Substitutions in a nanobody against a Paenibacillus DUF6916 protein

The target is a DUF6916 domain-containing protein from Paenibacillus: MNSYSEAVLLQESSFQLPTSLGEPLILKVKEVKDKGSNDMIEQFSLLLEGPLNVPIQQGLYELLHEKLGSVQWLLVPIARGTEGFVYEVVFNLLKSTQ

The starting nanobody, numbered sequentially rather than by an antibody scheme: QVQLVESGGGLVQPGRSLRLSCAASGYPISSLNMAWYRQAPGKQRELVASILTSGITFYADSVKGRFTISRDNGKNTVYLQMNSLKPEDTAVYYCNVLYSGYWGQGTQVTVSS

Co-folded model of the target and the binder:
């Protein structure tokens, strides 16, 4: 994933976080938050919502996605919502030009 | 064009320290999430440490308490202070703009008696 516009296409899709002994945890893309860009860089976040009964600590995780395959991203817990815990993945991507 | 140049690697004895530097050009590192990766022979490249623009840091479990990532925005340089080095830390160390294809060419660290 290389851009904000690619990230927006992930909205309402889900990542799986594999566990060693149980079913994978499901993390839904609830929001793709634009934090600004200029000619050189795009700044944005994915906000992922996971289950309240299994809080996920800040760390590096392998996540599986139908379209992206396997990614290794840092999850930062930022909130406890009514339906789930919210985790942020922060991107600061230099724009690719031709 | 963003360019990253690592330096500071070498051969050291176990228990000693090294400081790696990553000199960046073409964009201010104050606006980038920066990372150090390493790759030992025959192994996959692994994230060692990262520092986000917010100042939040992350460390792989294998280096927590021994390694410290930092940056000097005035010199546009990211550092990795590596203390209490072990033979298991032997690898090529790469500077990277996190989640991107922008990599340095790497600097070799060898820890051996």
């Amino acid at each position: 994933m290389n851009s904000y516009s690619e990230a927006v296409l992930l909205q309402e899709s889900s990542f799986q976080l594999p566990t060693s002994l149980g079913e994978p945890l499901i993390l839904k893309v609830k929001e793709v938050k634009d934090k600004g860009s200029n000619d050189m860089i795009e700044q944005f976040s994915l906000l992922l919502e996971g289950p309240l009964n299994v809080p996920i600590q800040q760390g590096l995780y392998e996540l599986l996605h139908e379209k992206l395959g396997s990614v290794q991203w840092l999850l930062v817990p930022i909130a406890r919502g009514t339906e789930g815990f919210v985790y942020e993945v922060v991107f600061n991507l230099l724009k690719s030009t031709q | 064009q963003v360019q990253l140049v690592e330096s500071g690697g070498g051969l050291v004895q176990p228990g000693r320290s090294l400081r790696l530097s990553c000199a960046a050009s073409g964009y201010p590192i104050s606006s980038l999430n920066m990372a150090w990766y390493r790759q030992a022979p025959g192994k996959q490249r692994e994230l060692v440490a990262s520092i986000l623009t917010s100042g939040i840091t992350f460390y792989a479990d294998s280096v927590k308490g021994r390694f410290t990532i930092s940056r000097d925005n005035g010199k546009n340089t990211v550092y990795l202070q590596m203390n209490s080095l072990k033979p298991e830390d032997t690898a090529v160390y790469y500077c990277n703009v996190l989640y991107s294809g922008y990599w340095g060419q790497g600097t070799q660290v060898t820890v051996s008696s």

All structures and binding effects here are computed, and would need experiments to confirm them.

Trial 1. Binder Y99, in CDR3, rests against target W73 and F91 and hydrogen-bonds to the backbone of target L74. Where Y99Q is made, predicted affinity slips. Glutamine still reaches both rings but loses the hydrogen bond, and CDR1 trades some contacts, including those with target L94, for others. Tyrosine probably suits this spot by combining an aromatic face with a well-placed hydroxyl.

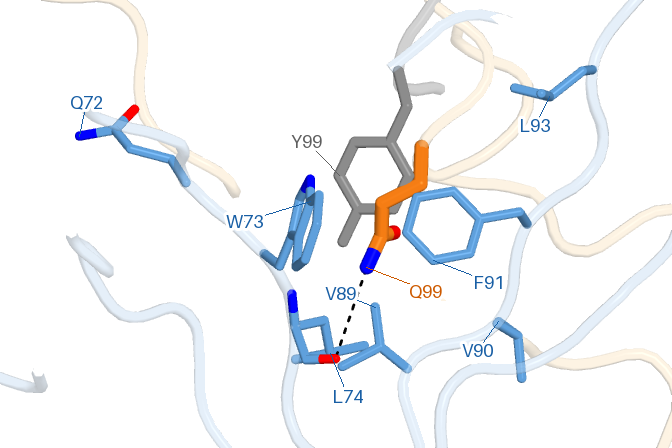
Y99Q, with the old side chain gray, the new one orange and target residues, including W73, L74 and F91, blue. In every panel, a dashed line is a polar contact in that particular model; a bond that most other predictions lack is treated as absent in the text.

Trial 2. L32R+F58L changes a CDR1 leucine lying against target L94 and a CDR2 ring covering target G59, L60 and L74. Modelled binding is greatly diminished, and the variant cannot be reliably placed on the target. A charge beside L94 or reduced coverage of the hydrophobic patch could each be responsible.

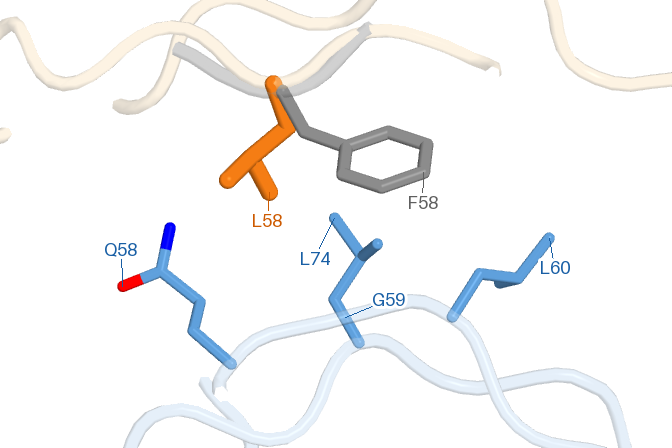
F58L overlaid on the earlier pose, with target Q58, G59, L60 and L74.

Trial 3. F58Y adds a hydroxyl to that same binder ring over target G59, L60 and L74. My read of the prediction: a large gain in affinity, making this the running best. Tyrosine keeps those contacts, and binder I56 now meets target V76. The hydroxyl shows no hydrogen bond to the target, so CDR2 may simply sit better, though the contacts hardly explain so large an effect.

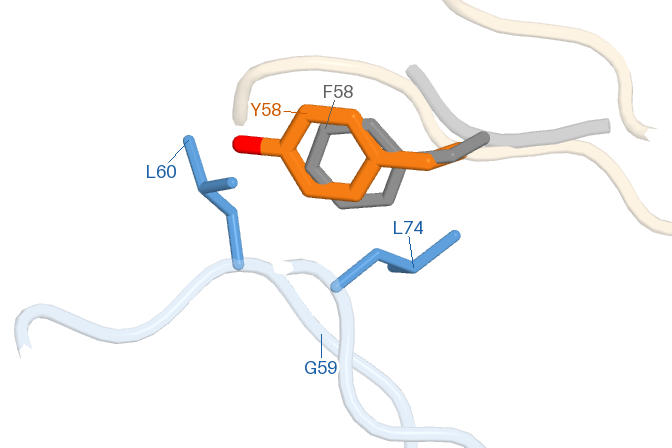
F58Y with target G59, L60 and L74.

Trial 4. S31K replaces a CDR1 serine whose backbone hydrogen-bonds to target N92 in the running best. This variant is predicted to bind far less tightly, with no dependable binding geometry. Lysine could in principle make the same backbone bond, so the contacts leave the loss unexplained.

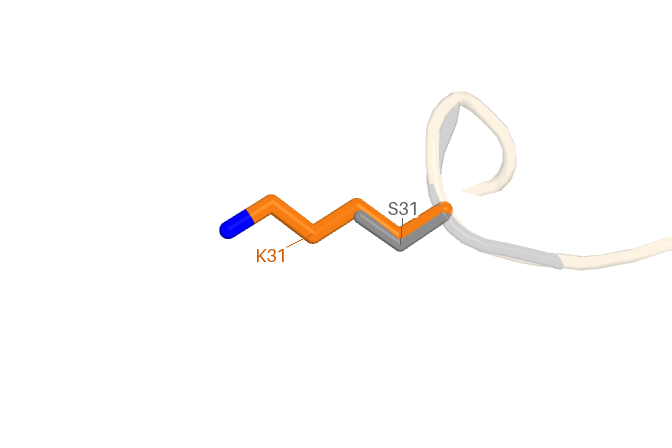
S31K overlaid on the earlier pose, with no target residue close enough to draw.

Trial 5. G26A+L32K alters CDR1, where G26 grazes target M40 and L32 leans on target L94. The computed outcome for target engagement is a large loss, and the binder's placement becomes uncertain. As in trial 2, a positive charge may be unwelcome beside the target's leucine, but replacing a flexible glycine could also strain the loop.

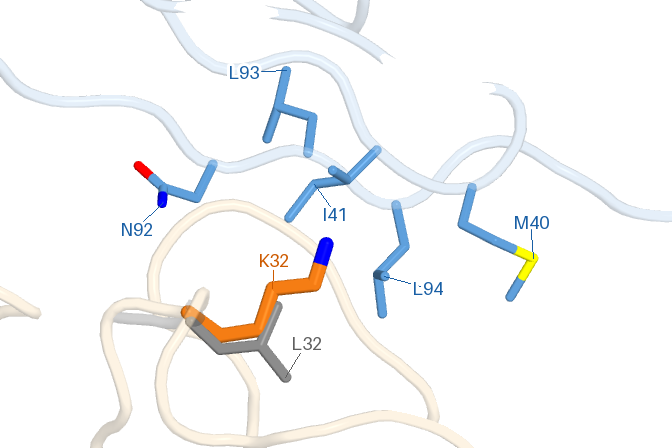
L32K overlaid on the earlier pose, with target M40, I41, N92 and L94.

Trial 6. N33W+Y58W replaces binder N33, which hydrogen-bonds to target N92 and the V90 backbone, and binder Y58, which covers target G59, L60 and L74. With this pair, affinity is expected to decrease sharply. No convincing complex emerges. Tryptophan may be too bulky at either position, and this trial cannot separate the two.

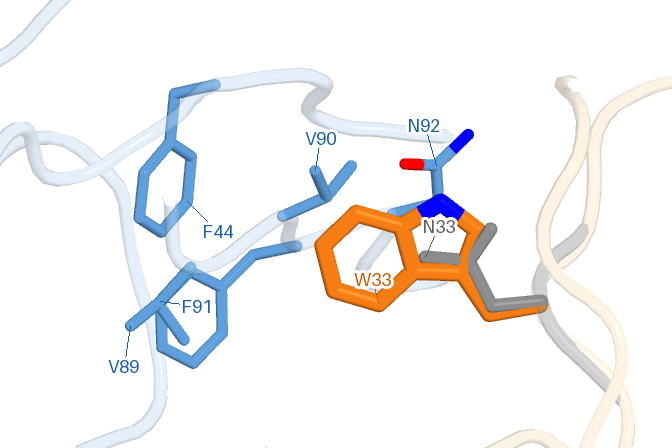
N33W overlaid on the earlier pose, with target V90, F91 and N92.

Trial 7. Binder Y27 nestles against target M40, I41 and L94, while the backbone of binder T57 hydrogen-bonds to target Q58. Where Y27W+T57L is made, predicted affinity falls steeply. The binder shifts, neither new residue holds a lasting contact, and binder N33 loses its bond to target V90. Perhaps the larger ring does not fit, although the CDR2 substitution could also drive the movement.

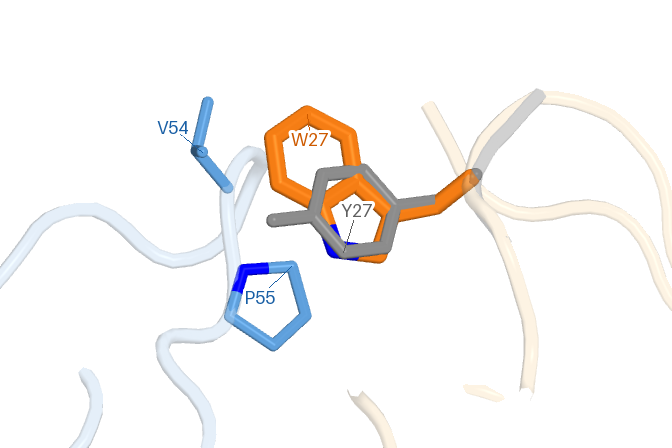
Y27W with target V54 and P55, the old binder overlaid on the new pose.

Trial 8. Here Y27F+I56Q is examined, removing the hydroxyl from the ring on target M40, I41 and L94 and replacing the isoleucine on target V76. Modelled binding is much diminished. Binder F27 retains only target L94, and Q56 merely brushes target Q58. Binder L32 and L47 gain contacts, but hydrogen bonds to target V90 and Q58 disappear. A polar amide is plausibly a poor partner for valine, though either substitution could be at fault.

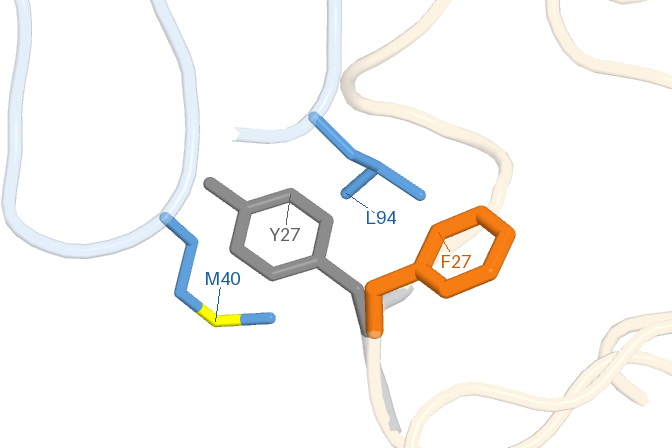
Y27F with target M40 and L94, the old binder overlaid on the new pose.

Trial 9. S54G changes a CDR2 serine that has no consistent contact with the target. My read of the prediction: a large loss in affinity, with no trustworthy pose. Direct contacts do not explain it. Glycine might loosen the loop that presents binder I56 and Y58.

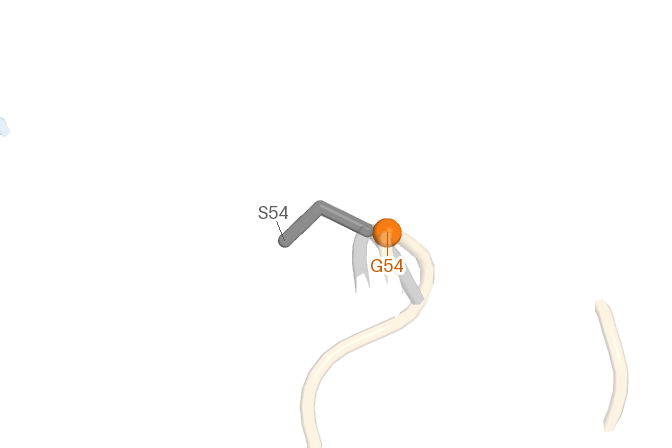
S54G overlaid on the earlier pose, with no target residue close enough to draw.

Trial 10. Y27S+L52F shrinks the CDR1 residue on target M40, I41 and L94 and enlarges a CDR2 leucine touching target L74. The variant is predicted to bind far less tightly than the running best, and its position on the target is unresolved. Serine probably covers too little nonpolar surface, while phenylalanine may add crowding.

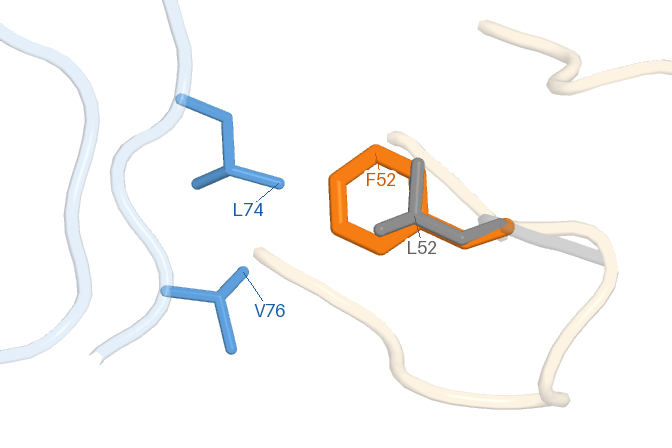
L52F overlaid on the earlier pose, with target L74 and V76.

Trial 11. T53S removes a methyl group from a CDR2 residue that only just reaches target N92. The computed outcome for binding is essentially no change, so the substitution is not kept. Serine hydrogen-bonds to target N92, and binder Y102 gains a bond to the target K95 backbone. These bonds may do little more than replace ones previously made with water.

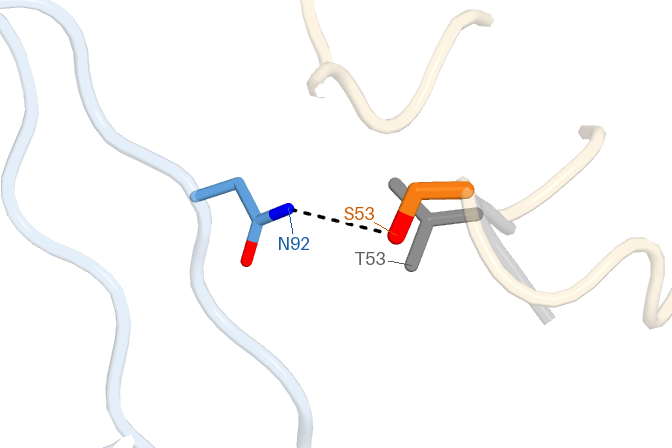
T53S with target N92.

Trial 12. Y27F+N33F changes the tyrosine on target M40, I41 and L94 and the asparagine bonded to target V90 and N92. With both in place, affinity is expected to drop heavily, and no clear binding mode remains. Phenylalanine cannot reproduce the amide's hydrogen bonds, which is a plausible cause, but Y27F may contribute too.

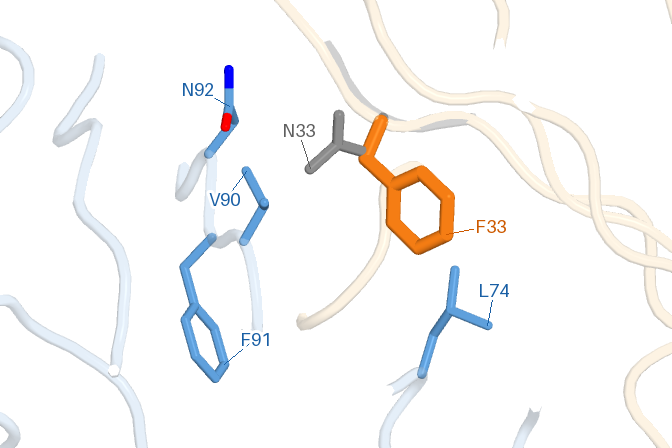
N33F overlaid on the earlier pose, with target L74, V90, F91 and N92.

Trial 13. Binder N33, the partner of target N92 and the V90 backbone, is now changed alone. Where N33Y is made, predicted affinity plunges and the complex loses any reliable arrangement. This isolates position 33 and agrees with the tryptophan and phenylalanine variants. The target strand here seems to need a compact polar partner, and a ring apparently will not do even with a hydroxyl.

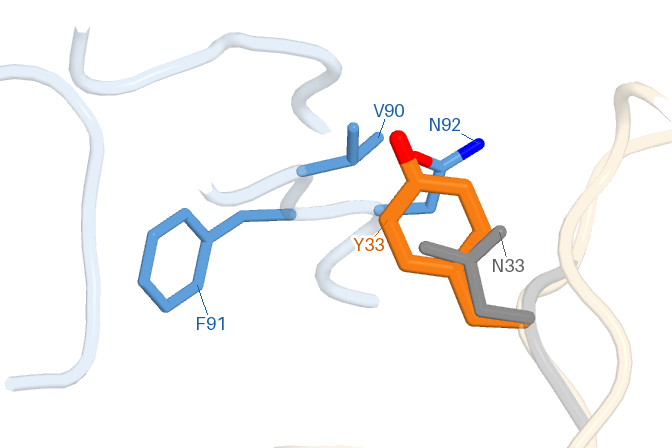
N33Y overlaid on the earlier pose, with target V90, F91 and N92.

Trial 14. Y27D puts an acid in place of the binder ring on target M40, I41 and L94. Modelled binding is severely diminished, with no credible docking. A short, charged side chain is probably a poor match for this greasy patch. Tryptophan, phenylalanine and serine also fare badly here, suggesting a specific fit for tyrosine, although each comes with a second substitution.

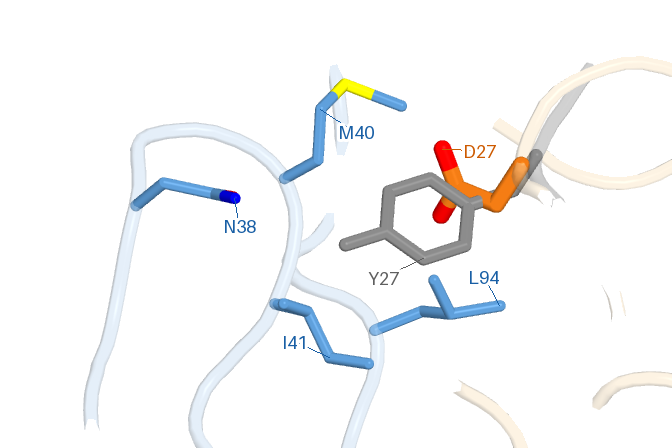
Y27D overlaid on the earlier pose, with target N38, M40, I41 and L94.

Trial 15. S31K+S50M replaces the CDR1 serine whose backbone bonds to target N92 and a CDR2 serine that skims target L74. My read of the prediction: a gain in affinity, and both join F58Y in the running best. Binder K31 keeps the backbone bond and M50 settles against target L74, although hydrogen bonds to target V90 and Q58 are lost. Since S31K alone does badly on the same background, methionine's longer hydrophobic reach is the likely benefit. S50M is not tested alone, however, so the two may depend on each other.

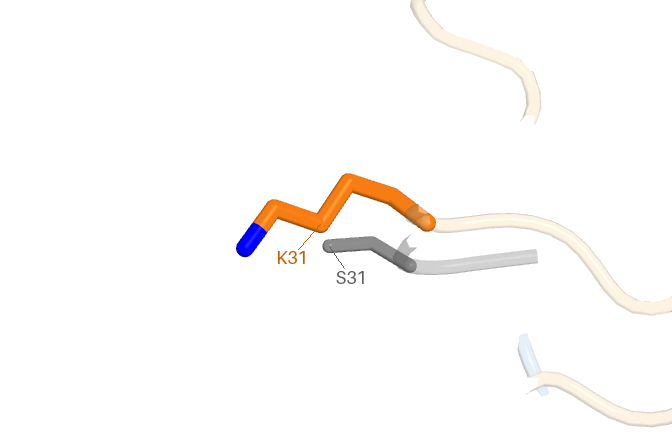
S31K, with no target residue close enough to draw.

Trial 16. Y99N shortens the CDR3 residue that lies on target W73 and F91 and bonds to the L74 backbone. The variant is predicted to bind much less tightly than the running best. Asparagine exchanges all of that for a hydrogen bond to the target V90 backbone, and binder V2 and Y27 let go of target L94. As with glutamine, an amide seems unable to stand in for tyrosine, despite new hydrogen bonds elsewhere.

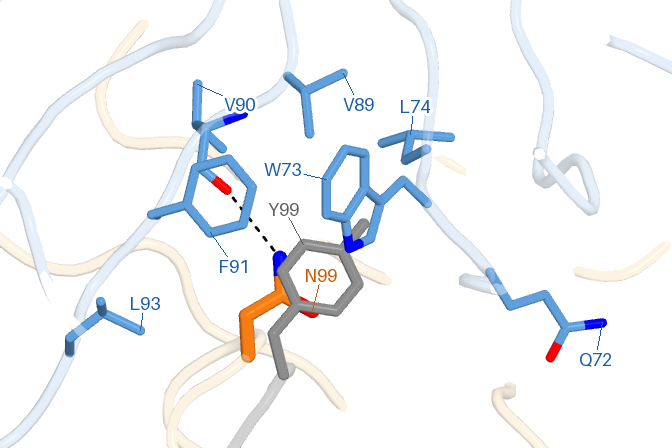
Y99N with target W73, L74, V90 and F91.

Trial 17. L98R changes a CDR3 leucine in light contact with target L93. The computed outcome for target engagement is a large loss, without a well-defined pose. So faint a contact explains little, but a long, charged side chain might disturb the placement of neighbouring binder Y99.

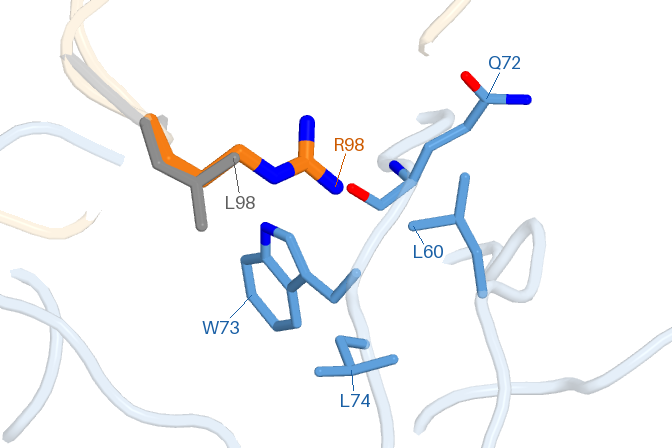
L98R overlaid on the earlier pose, with target L60, Q72, W73 and L74.

The best design overall carries S31K+S50M+F58Y, has a confidently modelled interface and is predicted to bind far better than the start: QVQLVESGGGLVQPGRSLRLSCAASGYPISKLNMAWYRQAPGKQRELVAMILTSGITYYADSVKGRFTISRDNGKNTVYLQMNSLKPEDTAVYYCNVLYSGYWGQGTQVTVSS

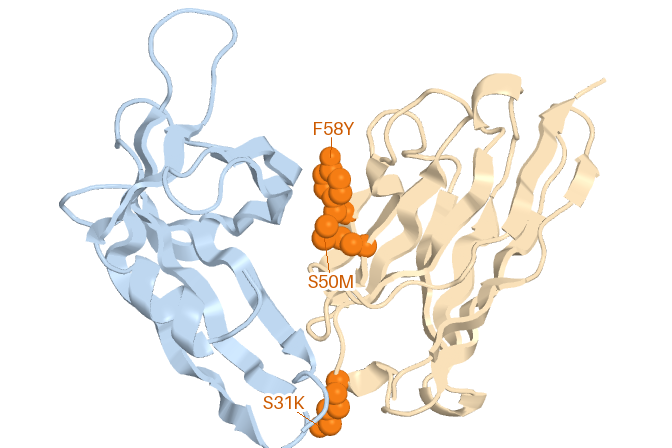
The final complex, with the target pale blue, the binder pale orange and side chains that differ from the start as orange spheres.

The predictions favor a binder that covers the target's hydrophobic strands with well-fitted, uncharged side chains. Binder position 58 does best with tyrosine over target G59, L60 and L74, and position 99 with tyrosine against target W73 and F91, bonded to the L74 backbone. Around them, nonpolar binder L47, M50 and I56 cover target L60, L74 and V76 respectively. Binder V2, Y27, L32 and Y102 gather around target L94, with Y27 also spanning target M40 and I41. Target N92 is met by a compact asparagine at binder position 33 and the backbone of position 31.

They disfavor rings at binder position 33, amides at 99, an acid at 27, arginine at 98 and glycine at 54. Positive charge at 32 is suspect, though seen only in paired substitutions, and lysine at 31 is supported only alongside M50. Overall, the predicted gains come with added hydrophobic packing, while extra hydrogen bonds alone bring no clear benefit.